# Substitutions in an antibody Fv against a winged helix-turn-helix regulator

The starting design is an antibody Fv that sits across helices and adjoining loops of a winged helix-turn-helix transcriptional regulator from Phenylobacterium conjunctum.

Target sequence: MVITMDEQEISLSSTAAFLCASLAEGSRVLGVDPVSTLIILSAMQETDARPRSASALSRQLGLARETARRRVQDLRKAGFLAPPSSDEDGLELIERAEIAALSVMLADLAIQHARTFDGGRPVVDGPAQDTSF

Starting design: VH: DVQLQESGPSLVKPSQTLSLTCSVTGDSVTNGWWSWIRKFPGNRLEYMGYVTKKGKTVYNPSLKSRISITRDTSKNQYYLDLNSVTTEDTATYYCANLLRFYWGQGTLVTVSA VL: DIVLTQSPATLSVTPGNSVSLSCRASQSVYALFHWYQQKSHESPRLLIKYADTLASGIPSRFSGSGSGTDFTLSINSVETEDFGMYFCQQFKSDLLTFGGGTKLEIK

Folding the sequences together gives this model.
């Protein structure tokens, strides 16, 4: 009867699961806490949407300014974010294997989330992989 | 579907350059993280190197002076060149993308006089 | 370099019994760690990704556990098709490495 409500509830539940999994799995595979994972995700945005400073990051994510500043500094020391240049730059991710792996993992999670609207078909790994991710 | 296919010689003489091609279908070589791996007799796997999305190359230090990995976007291929081979380079060579878990079928290359 | 040490080198098992394969990393790889199976004359087959996540199409008798430096691949009720080589692989460092392998063979 309430197919629309059931689809909306399933979509909300699967959306919450996707967000939780994205932070939890990103933190687990990268060895950083969820706040650091969220900062890395912010830096994955396109150049126009990417925060240009720890202060901008603080506003975008609702973090205390000192928390954002310290986490950005920690991520730079760990080699996830580029060191500051002579000019003010946005937060720039270093091209490294862990970040590429996170990107692929997030794409897989997003595909699984999208499939909750299409009957929940699994992501296929290996030779017959889904090329859409 | 994504497919990787190695091609090149099966026999190479010592001191020559081993050159292999990986043809990629179903994905673009510009997406990066394309690699070469080899399996020696005795089943030991060695990661040789890769090219990233931005074109950075990372090589196994044991091969650094001898290895080159390049790509050709118009043919959607990437390549392995291994210089100055010896019989110790006899192995099955795979092209692969280990981020997305794509593997070629592998090609046996024997280095022999 | 991150060295991956697999043990045992060879594991003999009667079909129907369960086994565990070990891989130890010389430094933490967190969960950037995968398990592969390779049978004779085939390409490696992904079994477990990110330490504990079963790859698509892999039977549920396979499972992975561990994080950091100590990782385990478990096979419940080994079947005859499971015999072959098993490799661990880390993806934490830019120089990716494989373990030396464990040969699973019929007892």
């Amino acid at each position: 009867m309430v197919i629309t409500m059931d689809e909306q509830e399933i979509s909300l539940s699967s959306t919450a699961a996707f967000l939780c999994a994205s932070l939890a799995e990103g933190s687990r595979v990268l060895g950083v806490d969820p706040v650091s994972t969220l900062i890395i995700l912010s830096a994955m945005q396109e150049t126009d949407a990417r925060p240009r400073s720890a202060s901008a990051l603080s506003r975008q994510l609702g973090l205390a300014r000192e928390t954002a500043r310290r986490r950005v500094q920690d991520l730079r020391k760990a080699g996830f974010l580029a060191p500051p240049s002579s000019d003010e730059d946005g937060l720039e991710l270093i091209e490294r294997a862990e970040i590429a792996a996170l990107s692929v993992m997030l794409a897989d999670l997003a595909i699984q989330h999208a499939r909750t609207f299409d009957g929940g078909r699994p992501v296929v790994d290996g030779p017959a992989q889904d090329t859409s991710f | 579907d994504v497919q990787l296919q190695e091609s090149g010689p099966s026999l190479v003489k010592p001191s020559q350059t081993l050159s292999l091609t990986c043809s990629v279908t179903g994905d673009s070589v510009t997406n990066g993280w394309w690699s070469w791996i080899r399996k020696f007799p005795g089943n030991r796997l060695e990661y040789m190197g890769y090219v990233t999305k931005k074109g950075k190359t990372v090589y196994n230090p044991s091969l650094k002076s001898r290895i080159s990995i390049t790509r050709d976007t118009s043919k959607n291929q990437y390549y392995l060149d291994l210089n100055s081979v010896t019989t110790e380079d006899t192995a099955t060579y795979y092209c692969a993308n280990l981020l997305r878990f794509y593997w070629g079928q592998g090609t046996l290359v024997t280095v022999s006089a | 370099d991150i060295v991956l040490t697999q043990s045992p080198a060879t594991l003999s098992v009667t079909p129907g019994n369960s086994v565990s394969l070990s891989c130890r990393a010389s430094q933490s790889v967190y969960a950037l760690f995968h398990w592969y199976q390779q049978k004779s004359h085939e390409s490696p087959r992904l079994l477990i990704k990110y330490a504990d996540t079963l790859a698509s199409g892999i039977p549920s008798r396979f499972s992975g556990s561990g994080s950091g430096t100590d990782f385990t691949l478990s096979i419940n009720s080994v079947e005859t098709e499971d015999f072959g080589m098993y490799f661990c692989q880390q993806f934490k460092s830019d120089l990716l490495t494989f373990g030396g392998g464990t040969k699973l063979e019929i007892k």

All structures and effects described here come from a computational model, so they are plausible but untested. Binder residues are marked VH or VL and numbered sequentially along each chain; residues without a chain label belong to the target.

VH W33 lies against target E95, R96, A97 and A100, while CDR-H2 hydrogen-bonds to E95. VH L99 and VH R100 follow the helix along A100, A101 and V104, and VL F91 meets A97 and A101. CDR-L1 covers R28 through G31, and VL Y50 spans V29 and M105. Salt bridges join VL D52 to R28, VL K92 to E98, and VL K49 to D108 and D125.

Each trial alters the template, meaning the best design so far, and is compared with it.

## Trial 1: VH F101→A, VL A31→M, VL Y50→S

Q: VH F101 has no steady target contact, VL A31 rests on R28 and V29, and VL Y50 covers V29 and M105 while its backbone hydrogen-bonds to R28. What happens when they become alanine, methionine and serine, respectively?

A: The combination is predicted to weaken binding, so the template stays. The pose shifts, both new VL residues only graze M105, and VL D52 loses its salt bridge to R28. Serine probably cannot replace the ring's hydrophobic cover, and methionine may be too long for its site, though their effects cannot be separated.

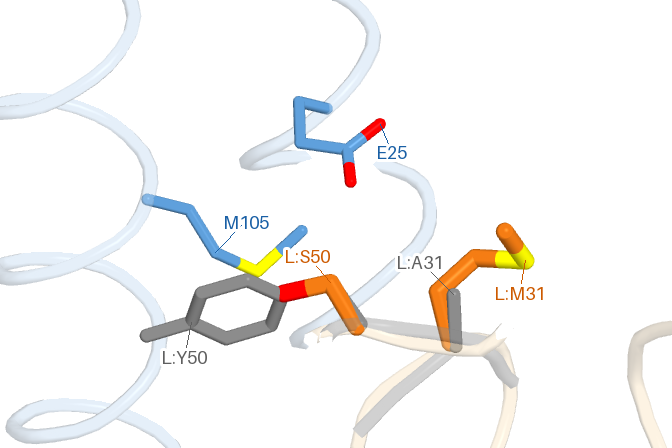
VL Y50→S and VL A31→M near target E25 and M105, with the old binder laid onto the new pose, old side chains in gray, new ones in orange and target residues in blue. These views use one predicted model apiece and draw its polar contacts as dashes; the text counts only contacts that most of the models share.

## Trial 2: VL K49→R, VL D52→F, VL A55→L

Q: Framework residue VL K49 pairs with D108 and D125. In CDR-L2, VL D52 pairs with R28 and VL A55 brushes D125. How do arginine, phenylalanine and leucine fare in their places?

A: Together they are predicted to diminish binding and are dropped. VL R49 bridges to D108 but not D125, VL F52 leans on R28 without a charge pairing, and VL L55 makes no lasting contact. The loss of polar partners for R28 and D125 is a plausible cause.

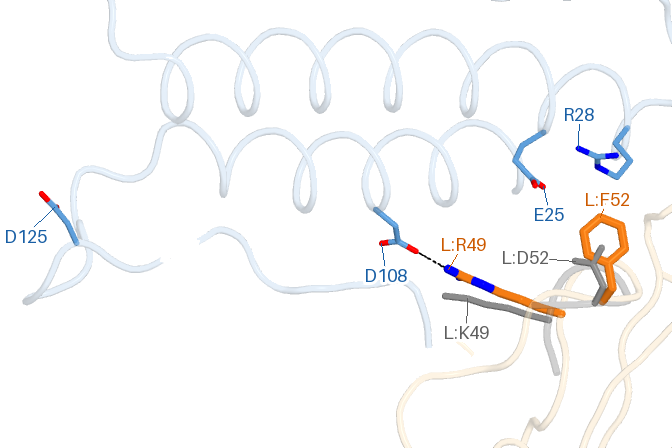
VL K49→R and VL D52→F with target E25, R28, D108 and D125.

## Trial 3: VH T52→S

Q: VH T52, in CDR-H2, hydrogen-bonds to E95 and also presses against it. What does serine do here?

A: Predicted binding is about the same, and the template keeps threonine. Serine retains the hydrogen bond but gives up the packing, which suggests that threonine's methyl group contributes little.

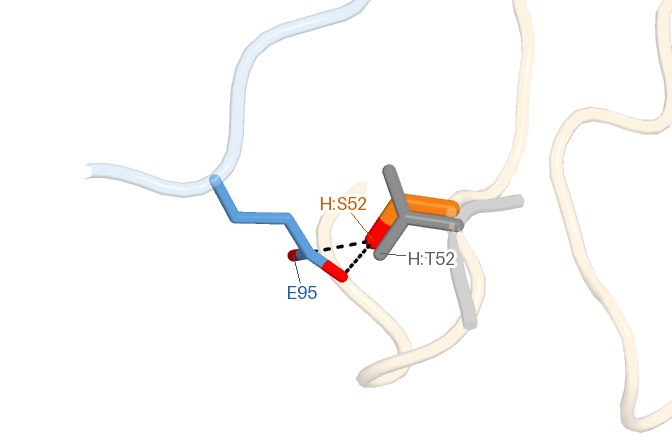
VH T52→S beside target E95.

## Trial 4: VH Y102→R, VL Y50→P, VL S56→F

Q: VH Y102 skims G126, VL Y50 engages R28, V29 and M105, and VL S56 lies against V124 and D125 with a backbone hydrogen bond to the latter. What follows from substituting arginine, proline and phenylalanine?

A: Binding is predicted to weaken, and the template stands. The Fv shifts, VH R102 and VL F56 find no steady partner, and VL P50 holds only M105. VL D52 again parts from R28. As in trial 1, removing the tyrosine ring may unseat CDR-L2, although the other substitutions could share the blame.

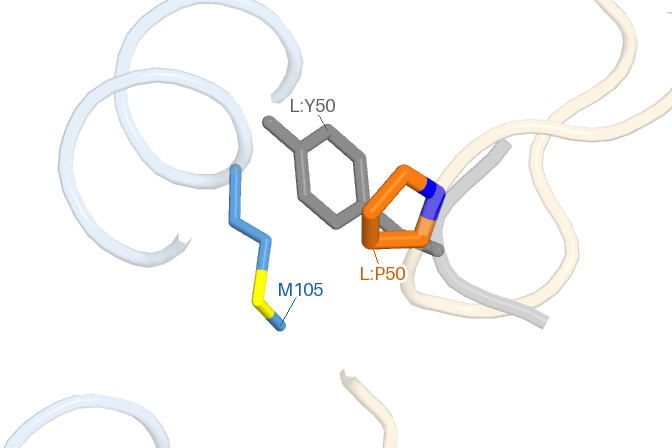
VL Y50→P beside target M105, with the old binder laid onto the new pose.

## Trial 5: VH R100→G, VL L32→V, VL S56→G

Q: VH R100 rests on V104, VL L32 on V29 and E98, and VL S56 on V124 and D125. What if they shrink to glycine, valine and glycine?

A: This set is predicted to diminish binding and is not kept. Neither glycine holds on to the target, and VL V32 meets V29 and A101 in a shifted pose where VH W33 loses A97. Lost packing and the greater flexibility of glycine may outweigh the contacts gained elsewhere.

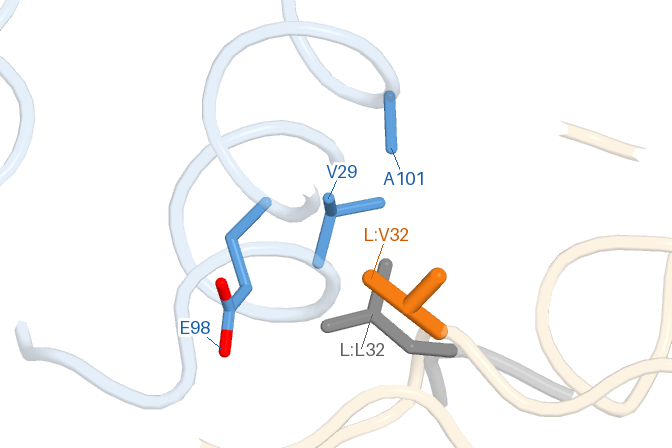
VL L32→V among target V29, E98 and A101.

## Trial 6: VH F101→E

Q: VH F101 sits in CDR-H3 without a regular partner on the target. What is the effect of a negatively charged glutamate?

A: The substitution is predicted to leave binding roughly unchanged, so the template remains. VH E101 makes no steady contact either. Nearby, VH R100 gains a salt bridge to D108 and VH L99 reaches V104, while VL F91 loses A97. These changes may offset one another.

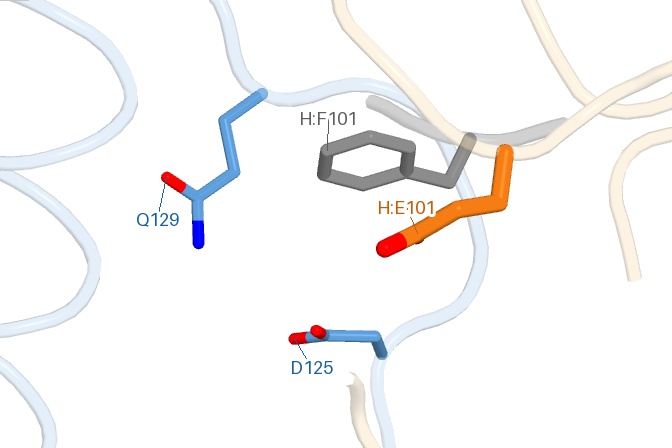
VH F101→E with target D125 and Q129.

## Trial 7: VL L32→Y, VL A51→G, VL A55→Y

Q: VL L32 sits against V29 and E98, whereas VL A51 only grazes R28 and VL A55 only grazes D125. How does the design respond to tyrosine, glycine and tyrosine?

A: The trio is predicted to weaken binding greatly and is discarded. The Fv cannot be placed reliably on the target, so contacts offer no explanation. One possibility is that tyrosine is too bulky for the space VL L32 occupies.

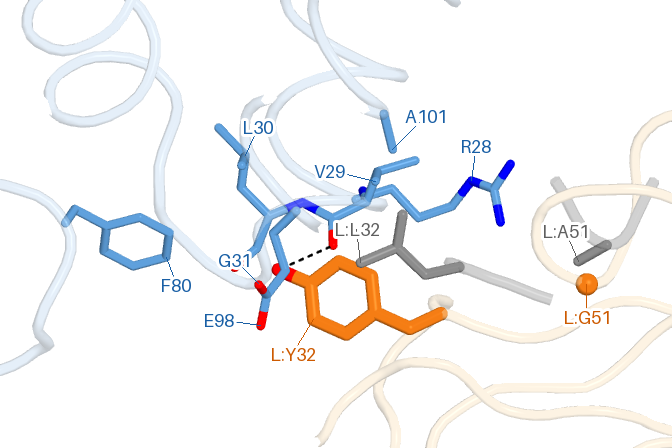
VL L32→Y and VL A51→G with target R28 through G31, F80, E98 and A101.

## Trial 8: VL A51→G

Q: VL A51 is in faint contact with R28. What does glycine do on its own?

A: Little change in binding is predicted, and alanine stays. The faint contact disappears, apparently at little cost. The large drop in trial 7 therefore more likely stems from one or both tyrosines, or from the combination.

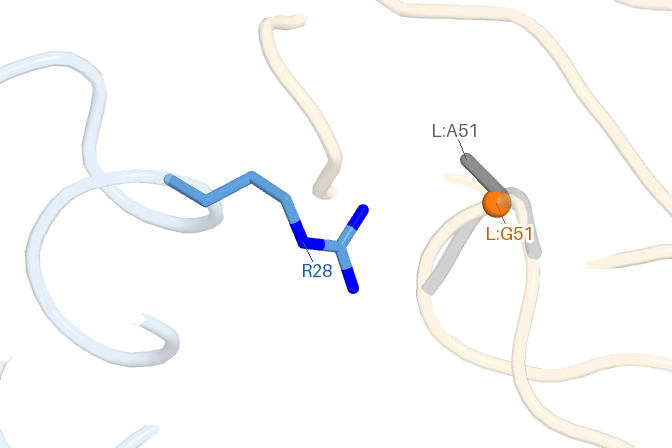
VL A51→G near target R28.

## Trial 9: VL A55→E

Q: VL A55 just reaches the acidic D125. What happens with glutamate at this position?

A: Binding is predicted to hold about level, and the template is unchanged. VL E55 has no steady target contact, so it may avoid the like charge by facing solvent.

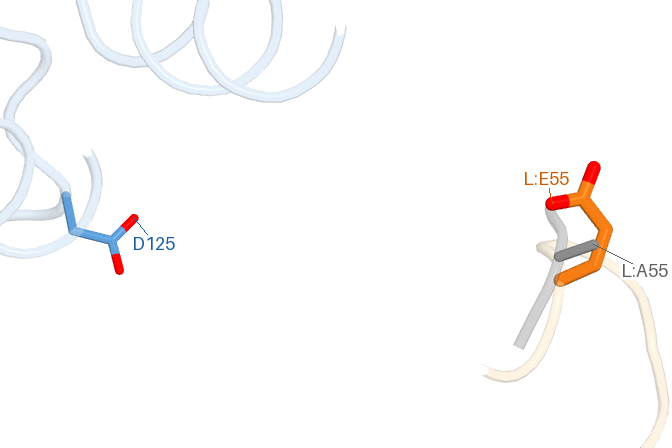
VL A55→E near target D125.

## Trial 10: VH G26→V, VL V29→A, VL A51→K

Q: VH G26, in CDR-H1, has no lasting contact, VL V29 brushes the target's own V29, and VL A51 brushes R28. What comes of valine, alanine and lysine?

A: Predicted binding is much as before, and none is carried forward. The new residues make no steady contacts. The pose shifts, with VL L32 picking up A101 as VH L99 and VL F91 release it, and VL Y30 leaving L30. The substituted positions seem peripheral enough to tolerate these changes.

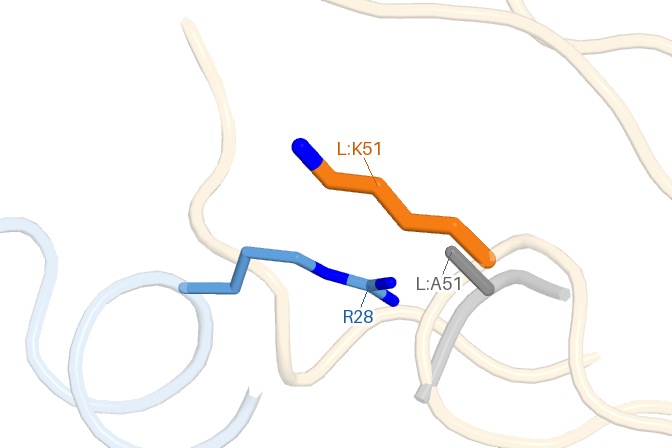
VL A51→K near target R28.

## Trial 11: VL F91→L

Q: VL F91, in CDR-L3, sets its ring against A97 and A101. How does leucine compare?

A: Leucine is predicted to boost binding, and this design becomes the template. VL L91 keeps A97 but no longer lies against A101, so its contacts alone do not explain the gain. Alanines leave a helix surface close to its backbone, and a smaller hydrophobic side chain may let the surrounding loops settle against it more comfortably.

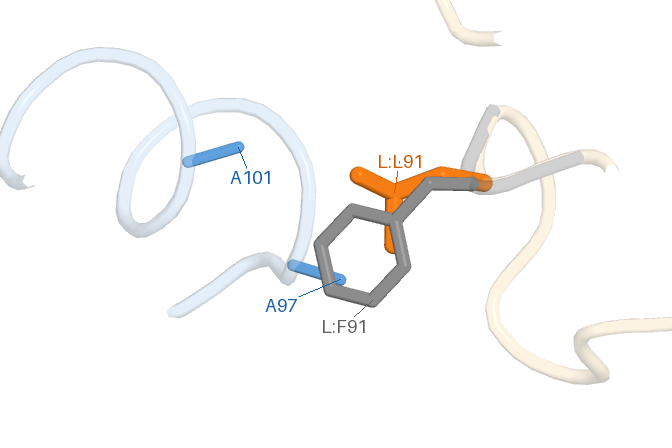
VL F91→L beside target A97 and A101.

## Trial 12: VH K53→N, VH K54→V, VL L32→V

Q: VH K53 and VH K54 hydrogen-bond to E95 through their backbones, and VH K54 also lies along it. VL L32 touches V29 and E98. What do asparagine, valine and valine bring?

A: They are predicted to diminish binding sharply, leaving the trial 11 template in place. VH N53 and VH V54 scarcely reach E95, VL V32 trades E98 for A101, and VL K92 loses its salt bridge to E98. New VL hydrogen bonds to R28, A97 and E98 do not make up the difference. Side chains influence loop shape, so even backbone bonds can vanish on substitution. The loosened hold on E95 is a likely cause, though VL V32 may contribute.

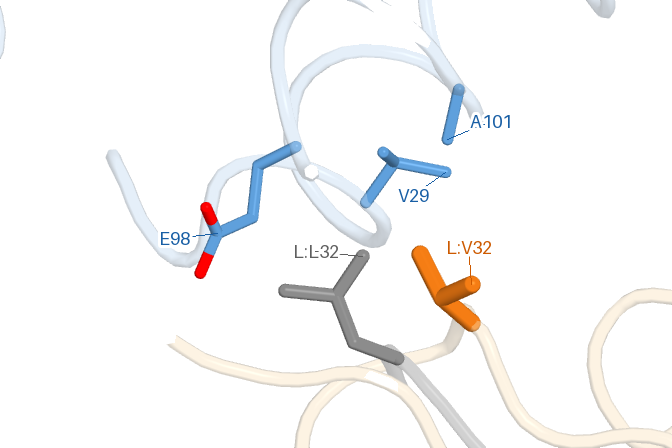
VL L32→V with target V29, E98 and A101.

## Trial 13: VL Y30→H, VL D52→N, VL S93→D

Q: VL Y30 covers the target loop at L30 and G31, VL D52 forms a salt bridge with R28, and VL S93 has no steady partner. What results from histidine, asparagine and aspartate?

A: The set is predicted to strengthen binding, and all three join VL L91 in the template. VL H30 covers the same residues, and VL N52 hydrogen-bonds to R28. VL D93 gains a backbone hydrogen bond to E98, despite bringing a like charge near it. VL K92 loses both its salt bridge to E98 and its unfavorable closeness to R96. A rearranged CDR-L3 could explain the gain, but no substitution can be credited alone.

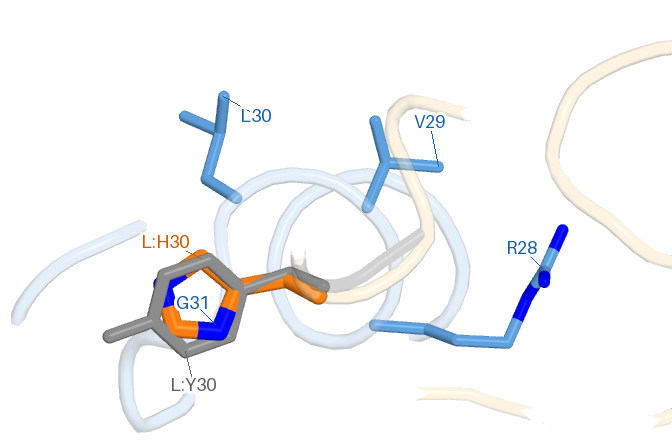
VL Y30→H with target R28, V29, L30 and G31.

## Trial 14: VL L32→E, VL N52→K, VL L91→V

Q: VL L32 lies against V29 and E98, VL N52 hydrogen-bonds to R28, and VL L91 rests on A97. How do glutamate, lysine and valine perform?

A: Weaker binding is predicted, so the template is retained. VL E32 keeps its neighbors but puts a negative charge by E98, VL K52 puts a positive charge against R28, and VL V91 leaves A97 and merely brushes E98. Charge repulsion and a side chain too short to reach A97 are both plausible causes.

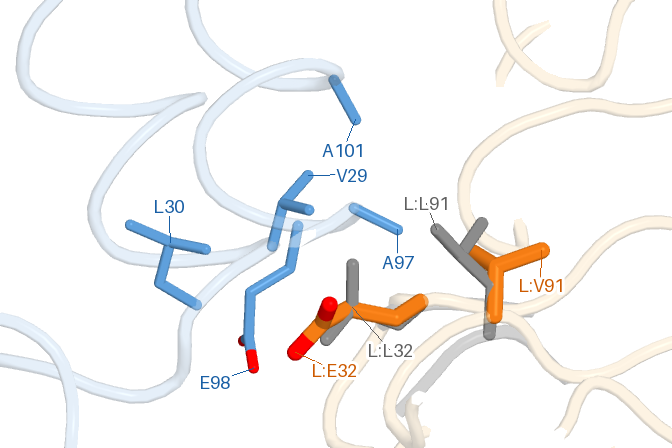
VL L32→E and VL L91→V with target V29, L30, A97, E98 and A101.

## The final design

The best design is that of trial 13, carrying VL Y30→H, VL D52→N, VL F91→L and VL S93→D. Together these are predicted to strengthen binding over the start, and the interface is modelled with confidence.

Final design: VH: DVQLQESGPSLVKPSQTLSLTCSVTGDSVTNGWWSWIRKFPGNRLEYMGYVTKKGKTVYNPSLKSRISITRDTSKNQYYLDLNSVTTEDTATYYCANLLRFYWGQGTLVTVSA VL: DIVLTQSPATLSVTPGNSVSLSCRASQSVHALFHWYQQKSHESPRLLIKYANTLASGIPSRFSGSGSGTDFTLSINSVETEDFGMYFCQQLKDDLLTFGGGTKLEIK

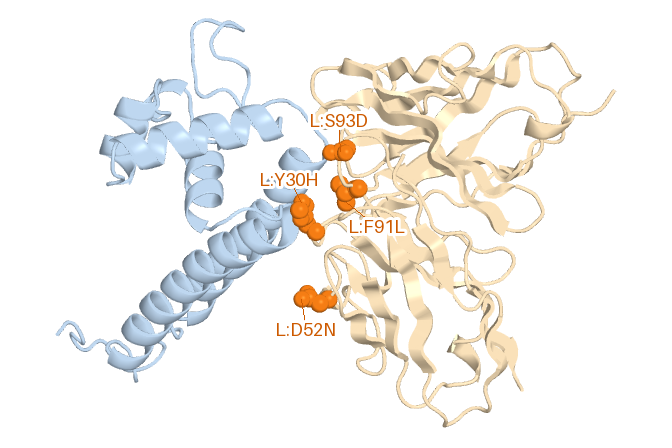
The whole final complex, with the target in pale blue, the binder in pale orange and side chains that differ from the start as orange spheres.

## What this target wants from a binder

The predictions favor hydrophobic cover over target V29 and the helix face of A97, A100, A101, V104 and M105. The rings of VH W33 and VL Y50 supply it, along with VH L99, VH R100, VL A31, VL L32 and VL L91. Leucine over phenylalanine at VL 91 is the clearest preference, since it is the only gain traced to one substitution.

Around this patch, the predictions favor hydrogen bonds: a small hydroxyl side chain at VH 52 and the backbones of VH K53 and VH K54 for E95, asparagine at VL 52 for R28, and VL D93 and VL D94 for E98 and A97. Histidine at VL 30 suits the loop at L30 and G31. The starting contacts with D108 and D125 are absent from the final interface, and VH 101, VL 51 and VL 55 each tolerate some change.

The cautions are less certain, because every predicted loss involves several substitutions. They argue against removing the ring at VL 50, resizing or charging VL L32, shortening VL 91 to valine, placing a positive charge against R28, and disturbing the CDR-H2 loop around E95.